# Nanobody substitutions against ribose-5-phosphate isomerase

The target is ribose-5-phosphate isomerase from Oceanirhabdus, possibly a single domain: MKLNYENVINTICHMKNIEREKLEEILKDRELKYLSLLILKKYNCLELEKIKGDFKINTKRTLKYNENKAEEKFLVNYNFREKYFHMDQEIIKKD

Starting nanobody, numbered sequentially along the chain: EVQLVESGGGLVQAGGSLRLSCVASGITIGNHYLAWYRQPPGNERDWVATIVPSGTGYADSVKGRFTVSRDNAKNTLYLQMNSLEPEDTATYYCWDIFSRIWGQGTLVTVSS

Predicted complex (target, then binder):
Amino acid sequence: MKLNYENVINTICHMKNIEREKLEEILKDRELKYLSLLILKKYNCLELEKIKGDFKINTKRTLKYNENKAEEKFLVNYNFREKYFHMDQEIIKKD
Amino acid sequence: EVQLVESGGGLVQAGGSLRLSCVASGITIGNHYLAWYRQPPGNERDWVATIVPSGTGYADSVKGRFTVSRDNAKNTLYLQMNSLEPEDTATYYCWDIFSRIWGQGTLVTVSS
Repeated sequence: MKLNYENVINTICHMKNIEREKLEEILKDRELKYLSLLILKKYNCLELEKIKGDFKINTKRTLKYNENKAEEKFLVNYNFREKYFHMDQEIIKKD
Repeated sequence: EVQLVESGGGLVQAGGSLRLSCVASGITIGNHYLAWYRQPPGNERDWVATIVPSGTGYADSVKGRFTVSRDNAKNTLYLQMNSLEPEDTATYYCWDIFSRIWGQGTLVTVSS
């Protein structure tokens, strides 16, 4: 079954025990922003038009920059990788 | 069905080189996060290297000696191993982080 953007976002909101309307505020946390971008990338949901409002990322160049920074953190930071695996596990459970 | 099949293992003298391959089917690896792990005899699996679209990362014990790469046209992950040491003796596994599928492993033995 193929996940879509709102499915992934709603699961993230559920994990953080927040309403969808509060998403923009919690994405000010850089770690959560990066984790969310990588999860969306895994599920082929990382498109500029879908993420502009929630992530405040308005250009493809800025999106790519944030993707690259998130991947760098994934490569070097054990705790970040573990959080990624935990978030992905929750996405799989909801599928 | 996702499958990963490692090959290229064997017996090599210390100081030698080997190139391991991991051929994937059931997925297109180009945008996946992929890793090599190894399991020395009688020990647990240890992380070796990870590749993501924007870069690579290595365990300290293999930095400068091992290089992970991929060939998207062949849907294949590689591990180039140079300056091999007896401590590199292990079964080497590829792992697709996205699908959580492991390969069957390929044995590398480095003799002194």

All structures and outcomes here are computed predictions rather than measurements, and real binding may differ.

## Design 1

Q: The nanobody's Tyr33 (CDR1) hydrogen-bonds to target Glu71 and rests against target Phe74. Its Arg100 (CDR3) forms a salt bridge with target Asp88. Can Tyr33→Met with Arg100→Val out-bind the starting template?

A: No, it is predicted to fall far short, and the template stays. No reliable binding mode emerges. Lost polar bonds may be responsible, but neither substitution is isolated.

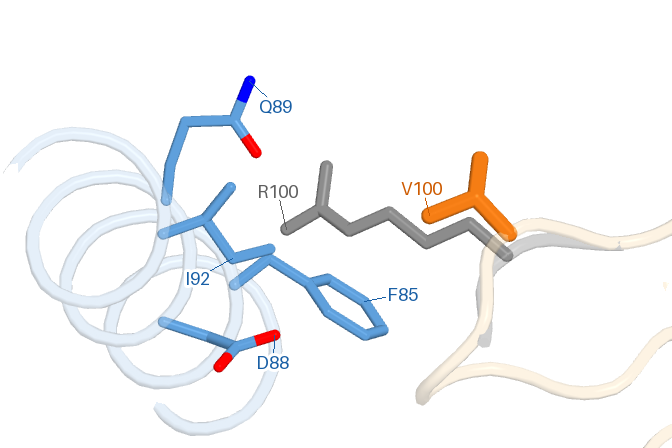
Arg100→Val overlaid on the template's pose, with the old side chain gray, the new one orange, and target Phe85, Asp88, Gln89 and Ile92 blue. Throughout, dashed lines are the polar contacts of just the one model drawn; the text follows the consensus of the predictions, so the two can differ.

## Design 2

Q: Binder Asn31 (CDR1) has no consistent target contact. Does binding get worse or better with Asn31→Asp?

A: Far better, as modelled, and this becomes the template. Asp31 only grazes target Lys41, though their opposite charges plausibly help. Binder Tyr33 also gains packing against target Leu38, and binder Ile97 a backbone hydrogen bond to target Lys42.

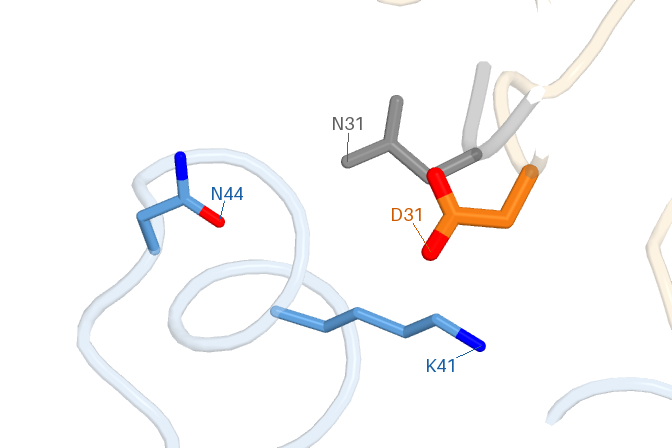
Asn31→Asp, with target Lys41 and Asn44.

## Design 3

Q: Binder Pro53 (CDR2) lightly brushes target Lys41 and Glu71. Does Pro53→Lys leave binding unchanged?

A: No, predicted binding drops sharply, so proline stays. The nanobody has no dependable placement, perhaps because proline's rigid ring helps shape the loop.

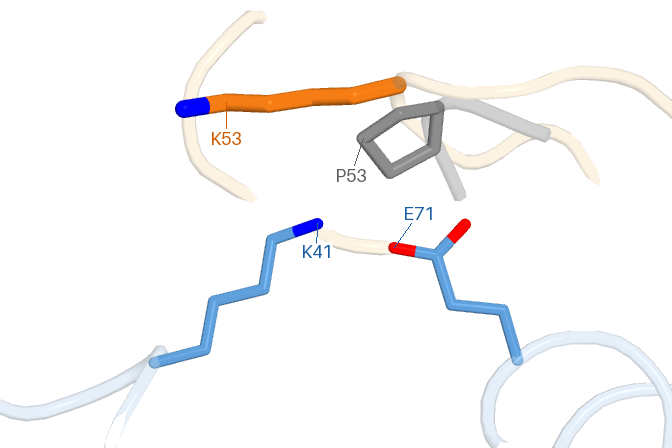
Pro53→Lys, with target Lys41 and Glu71.

## Design 4

Q: Binder Ser54 (CDR2) makes backbone and side-chain hydrogen bonds to target Glu71. Can Ser54→Gly out-bind the template?

A: No, it is expected to fall far short, and serine remains. The complex becomes uncertain. Glycine removes the bonding hydroxyl and probably loosens the loop.

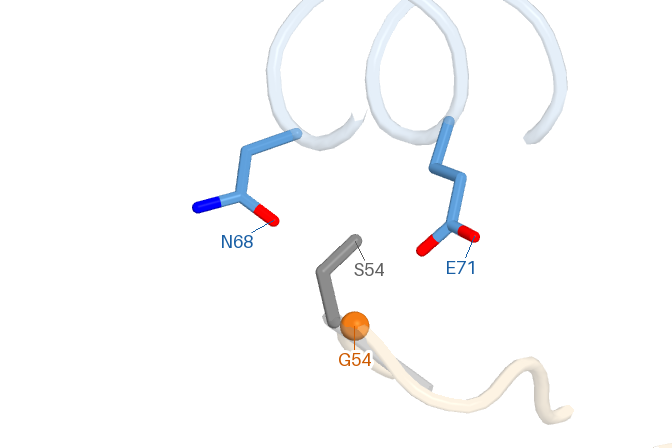
Ser54→Gly, with target Asn68 and Glu71.

## Design 5

Q: Binder Gly55 (CDR2) just reaches target Leu75. Is binding worse or better with Gly55→Arg?

A: Much worse in the prediction, so glycine stays. No clear arrangement emerges. Arginine may be too bulky, or the turn may need glycine's backbone freedom.

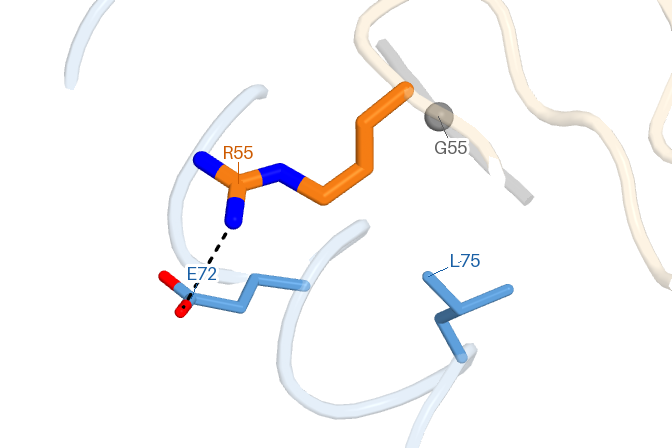
Gly55→Arg, with target Glu72 and Leu75.

## Design 6

Q: Binder Phe98 (CDR3) lies against target Lys42. Binder Arg100 sits near that same positive charge while contacting target Tyr43, Asp88 and Ile92. Do Phe98→Val and Arg100→Trp leave binding unchanged?

A: No, computed binding falls steeply, and both are discarded. The new contacts are uncertain. Valine offers less packing surface and tryptophan cannot form a salt bridge, so either could contribute.

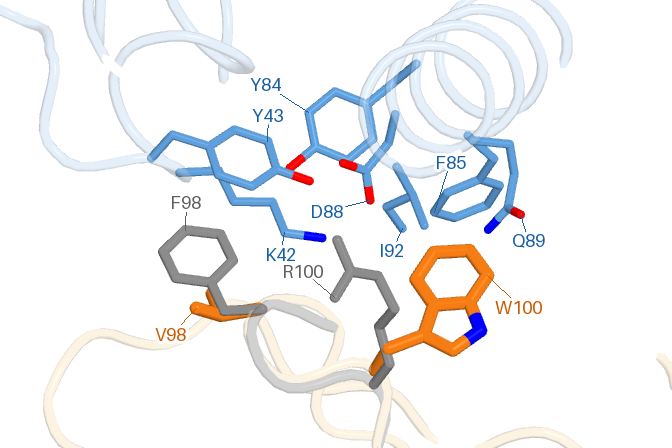
Phe98→Val and Arg100→Trp, with target Lys42, Tyr43, Phe85, Asp88 and Ile92.

## Design 7

Q: Binder Pro53 skims target Lys41 and Glu71, and binder Gly55 skims target Leu75. Can Pro53→Leu with Gly55→Arg out-bind the template?

A: No, it falls far short in the model, finding no convincing fit, and the template stands. Gly55→Arg was already damaging alone, so leucine's own effect is unknown.

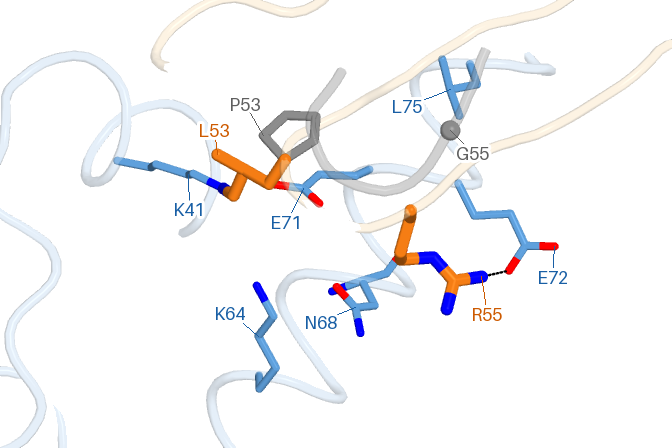
Pro53→Leu and Gly55→Arg, with target Lys41, Glu71, Glu72 and Leu75.

## Design 8

Q: Binder Tyr33 contacts target Leu38, Glu71 and Phe74. Binder Ile97 (CDR3) meets target Phe74 and has a backbone hydrogen bond to target Lys42. Does binding worsen or improve with Tyr33→Asn and Ile97→Leu?

A: It is predicted to worsen greatly, and neither is kept. No trustworthy complex results. Losing the aromatic ring may leave a gap, though leucine's different branching could also matter.

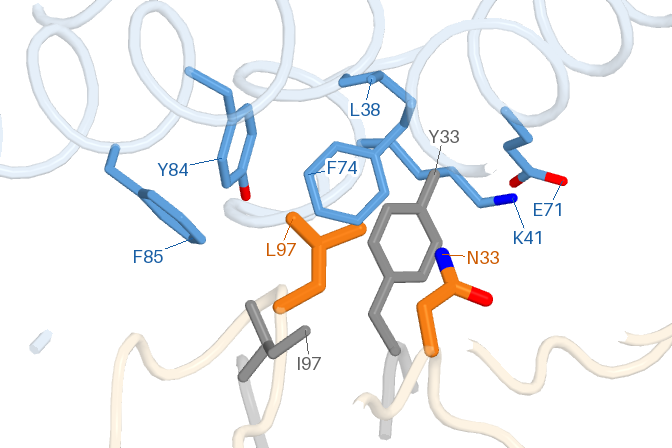
Tyr33→Asn and Ile97→Leu, with target Leu38, Glu71, Phe74 and Phe85.

## Design 9

Q: Binder Tyr33 hydrogen-bonds to target Glu71, while binder Arg100 pairs with target Asp88 near target Lys42. Do Tyr33→Phe and Arg100→Tyr leave binding unchanged?

A: No, predicted binding goes up, and both enter the template. Phe33 keeps the ring's packing without the hydrogen bond. Tyr100 rests on target Phe85 and hydrogen-bonds to Asp88. Binder Pro53 settles against Glu71, while binder Ile97 loses its bond to Lys42. Aromatic packing and relief of charge repulsion may explain the gain, but neither substitution can be credited alone.

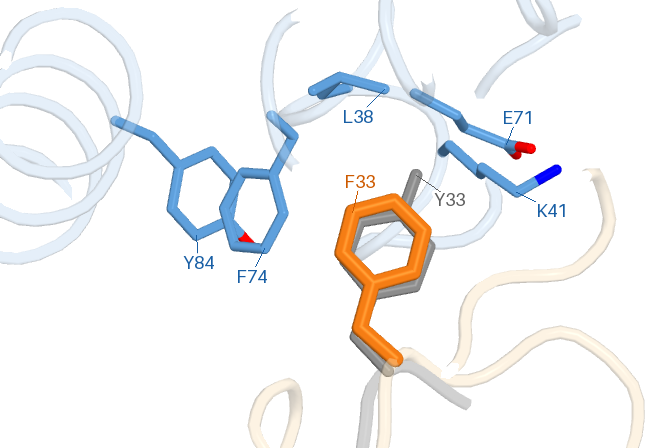
Tyr33→Phe, with target Leu38, Lys41, Glu71 and Phe74.

## Design 10

Q: Binder Tyr100 now engages target Phe85 and Asp88. Can Tyr100→Phe out-bind the template?

A: No, its computed binding is far weaker, so tyrosine stays. Phe100 lies against target Asp88 and Ile92, losing both the hydrogen bond and the Phe85 contact. The hydroxyl probably anchors the ring.

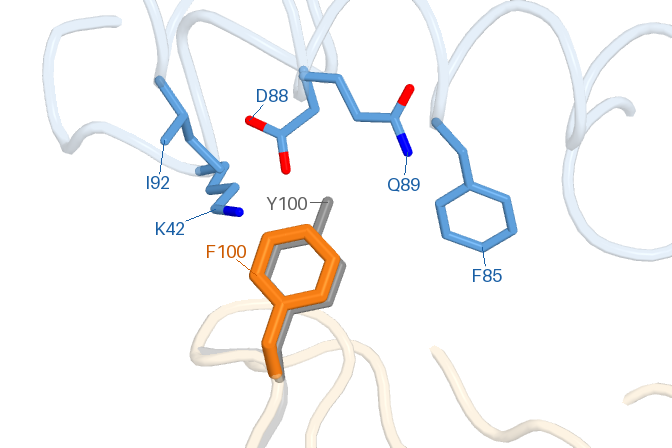
Tyr100→Phe, with target Phe85, Asp88 and Ile92.

## Design 11

Q: Binder Phe98 meets target Lys42 through packing and a backbone hydrogen bond. Is binding worse or better with Phe98→Met?

A: Far worse, as predicted by the model, and phenylalanine remains. Met98 keeps both interactions, and binder Tyr100 even adds contact with target Ile92. The contacts do not explain this loss.

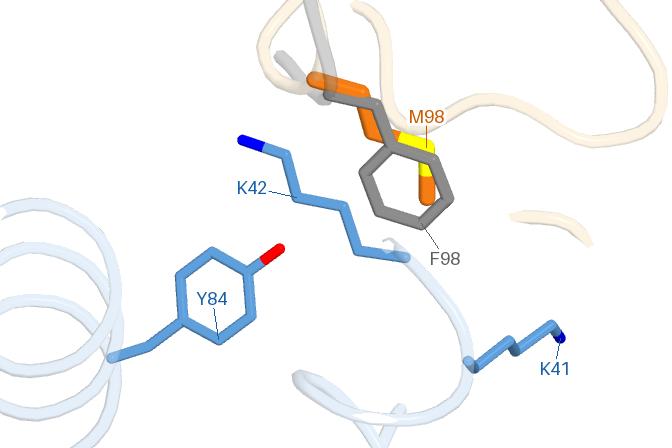
Phe98→Met, with target Lys41, Lys42 and Tyr84.

## Design 12

Q: Binder Ile29 (CDR1) makes no lasting target contact, and binder Gly57 (CDR2) grazes target Leu75. Do Ile29→Val and Gly57→Ala leave binding unchanged?

A: No, modelled binding rises, and both join the template. Ala57 packs against Leu75, while Val29 still lacks a steady partner. The added methyl plausibly improves hydrophobic contact, although valine could help indirectly.

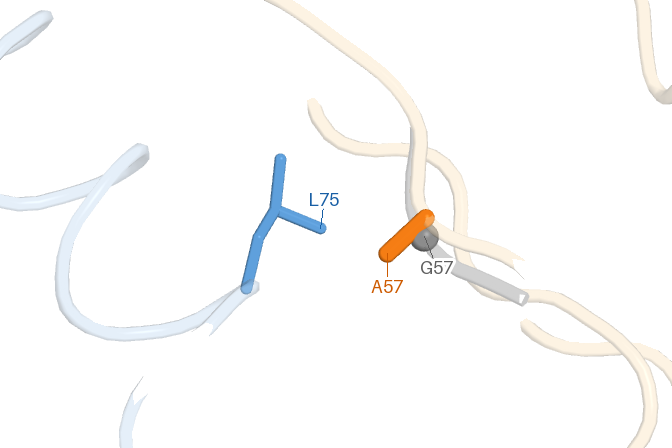
Gly57→Ala, with target Leu75.

## Design 13

Q: Binder Tyr100 rests on target Phe85 and hydrogen-bonds to target Asp88. Can Tyr100→Lys out-bind the template?

A: No, it is expected to trail far behind and is dropped. Lys100 forms a salt bridge with Asp88 but sits near target Lys42. Packing also disappears between binder Phe33 and target Lys41, and between binder Trp95 and target Phe85. Repulsion and lost packing probably outweigh the salt bridge.

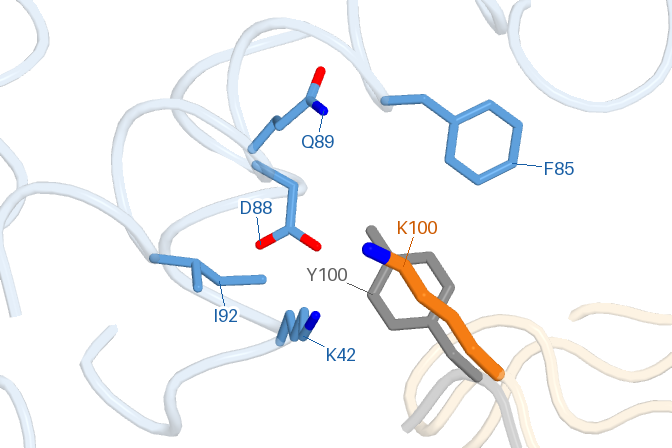
Tyr100→Lys, with target Lys42, Phe85 and Asp88.

## Design 14

Q: Binder Pro53 leans on target Glu71, and binder Tyr100 contacts target Phe85 and Asp88. Does binding get worse or better with Pro53→Arg and Tyr100→Ile?

A: Much worse, by prediction, so the template is unchanged. The nanobody's position is unresolved. Losing either proline's rigidity or tyrosine's ring and hydroxyl could account for this.

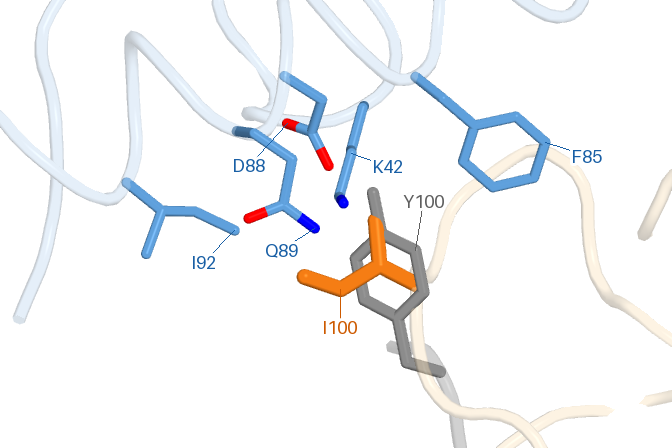
Tyr100→Ile, with target Lys42, Phe85, Asp88 and Ile92.

## Design 15

Q: Binder Val52 (CDR2) sits against target Glu71 and Leu75, and binder Pro53 also meets Glu71. Do Val52→Met and Pro53→Asp leave binding unchanged?

A: No, expected binding plunges, and neither is retained. There is no reliable structure to inspect, but methionine may crowd the site and aspartate may repel Glu71.

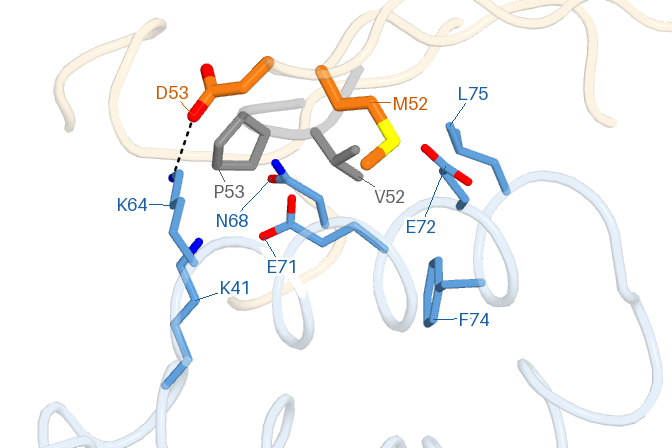
Val52→Met and Pro53→Asp, with target Lys41, Glu71, Phe74 and Leu75.

## Design 16

Q: Binder Asp31 brushes target Lys41, while binder Ser54 touches target Asn68 and hydrogen-bonds to target Glu71. Can Asp31→Gly with Ser54→Asp out-bind the template?

A: No, it is predicted to fall far short, with no well-defined complex, and the template stays. The pair removes a negative charge near Lys41 and adds one near Glu71, either of which could be unfavorable.

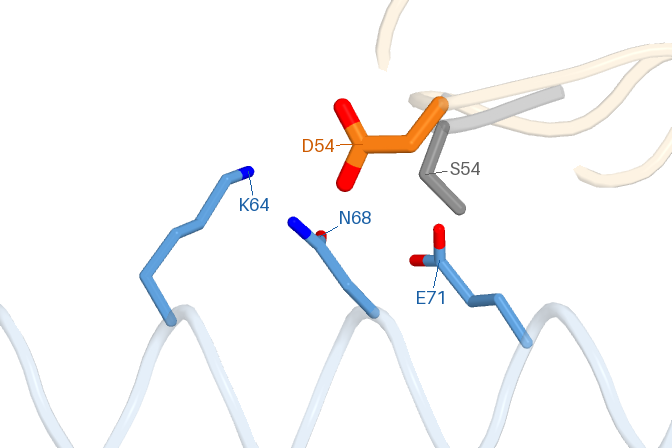
Ser54→Asp overlaid on the template's pose, with target Lys64, Asn68 and Glu71.

## What this target wants

The best overall is design 12: EVQLVESGGGLVQAGGSLRLSCVASGITVGDHFLAWYRQPPGNERDWVATIVPSGTAYADSVKGRFTVSRDNAKNTLYLQMNSLEPEDTATYYCWDIFSYIWGQGTLVTVSS

It carries Ile29→Val, Asn31→Asp, Tyr33→Phe, Gly57→Ala and Arg100→Tyr. Its interface is confidently modelled, and its predicted binding is far better than the starting nanobody's.

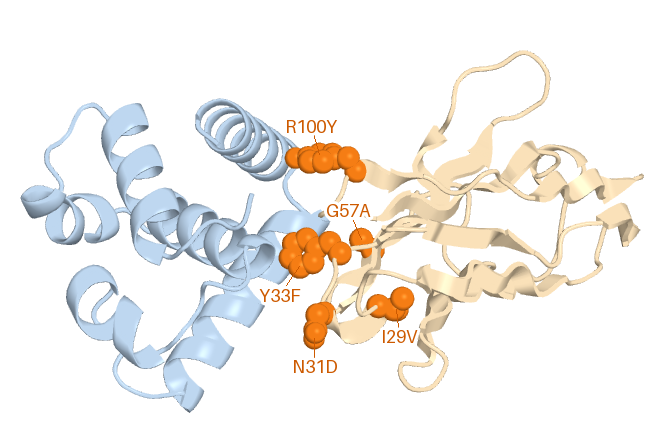
The final complex, with the target pale blue, the binder pale orange and the substituted side chains as orange spheres.

The predictions favor hydrophobic cover for the target's helices: binder Phe33 on target Leu38 and Phe74, binder Trp95 and Ile97 on target Phe85, and compact binder residues Thr50, Val52 and Ala57 around target Leu75.

Beside this core, they favor hydroxyls facing the target's acids, with binder Ser54 at target Glu71 and binder Tyr100 at target Asp88. They also prefer acidic binder Asp31 near target Lys41, and aromatic binder Phe98 against target Lys42.

They argue against disturbing the binder's Pro53–Ser54–Gly55 turn, putting methionine at position 98, or replacing Tyr100 with a positive charge or a ring lacking the hydroxyl. Nonaromatic residues at binder position 33 also fare poorly, though only tested alongside other substitutions.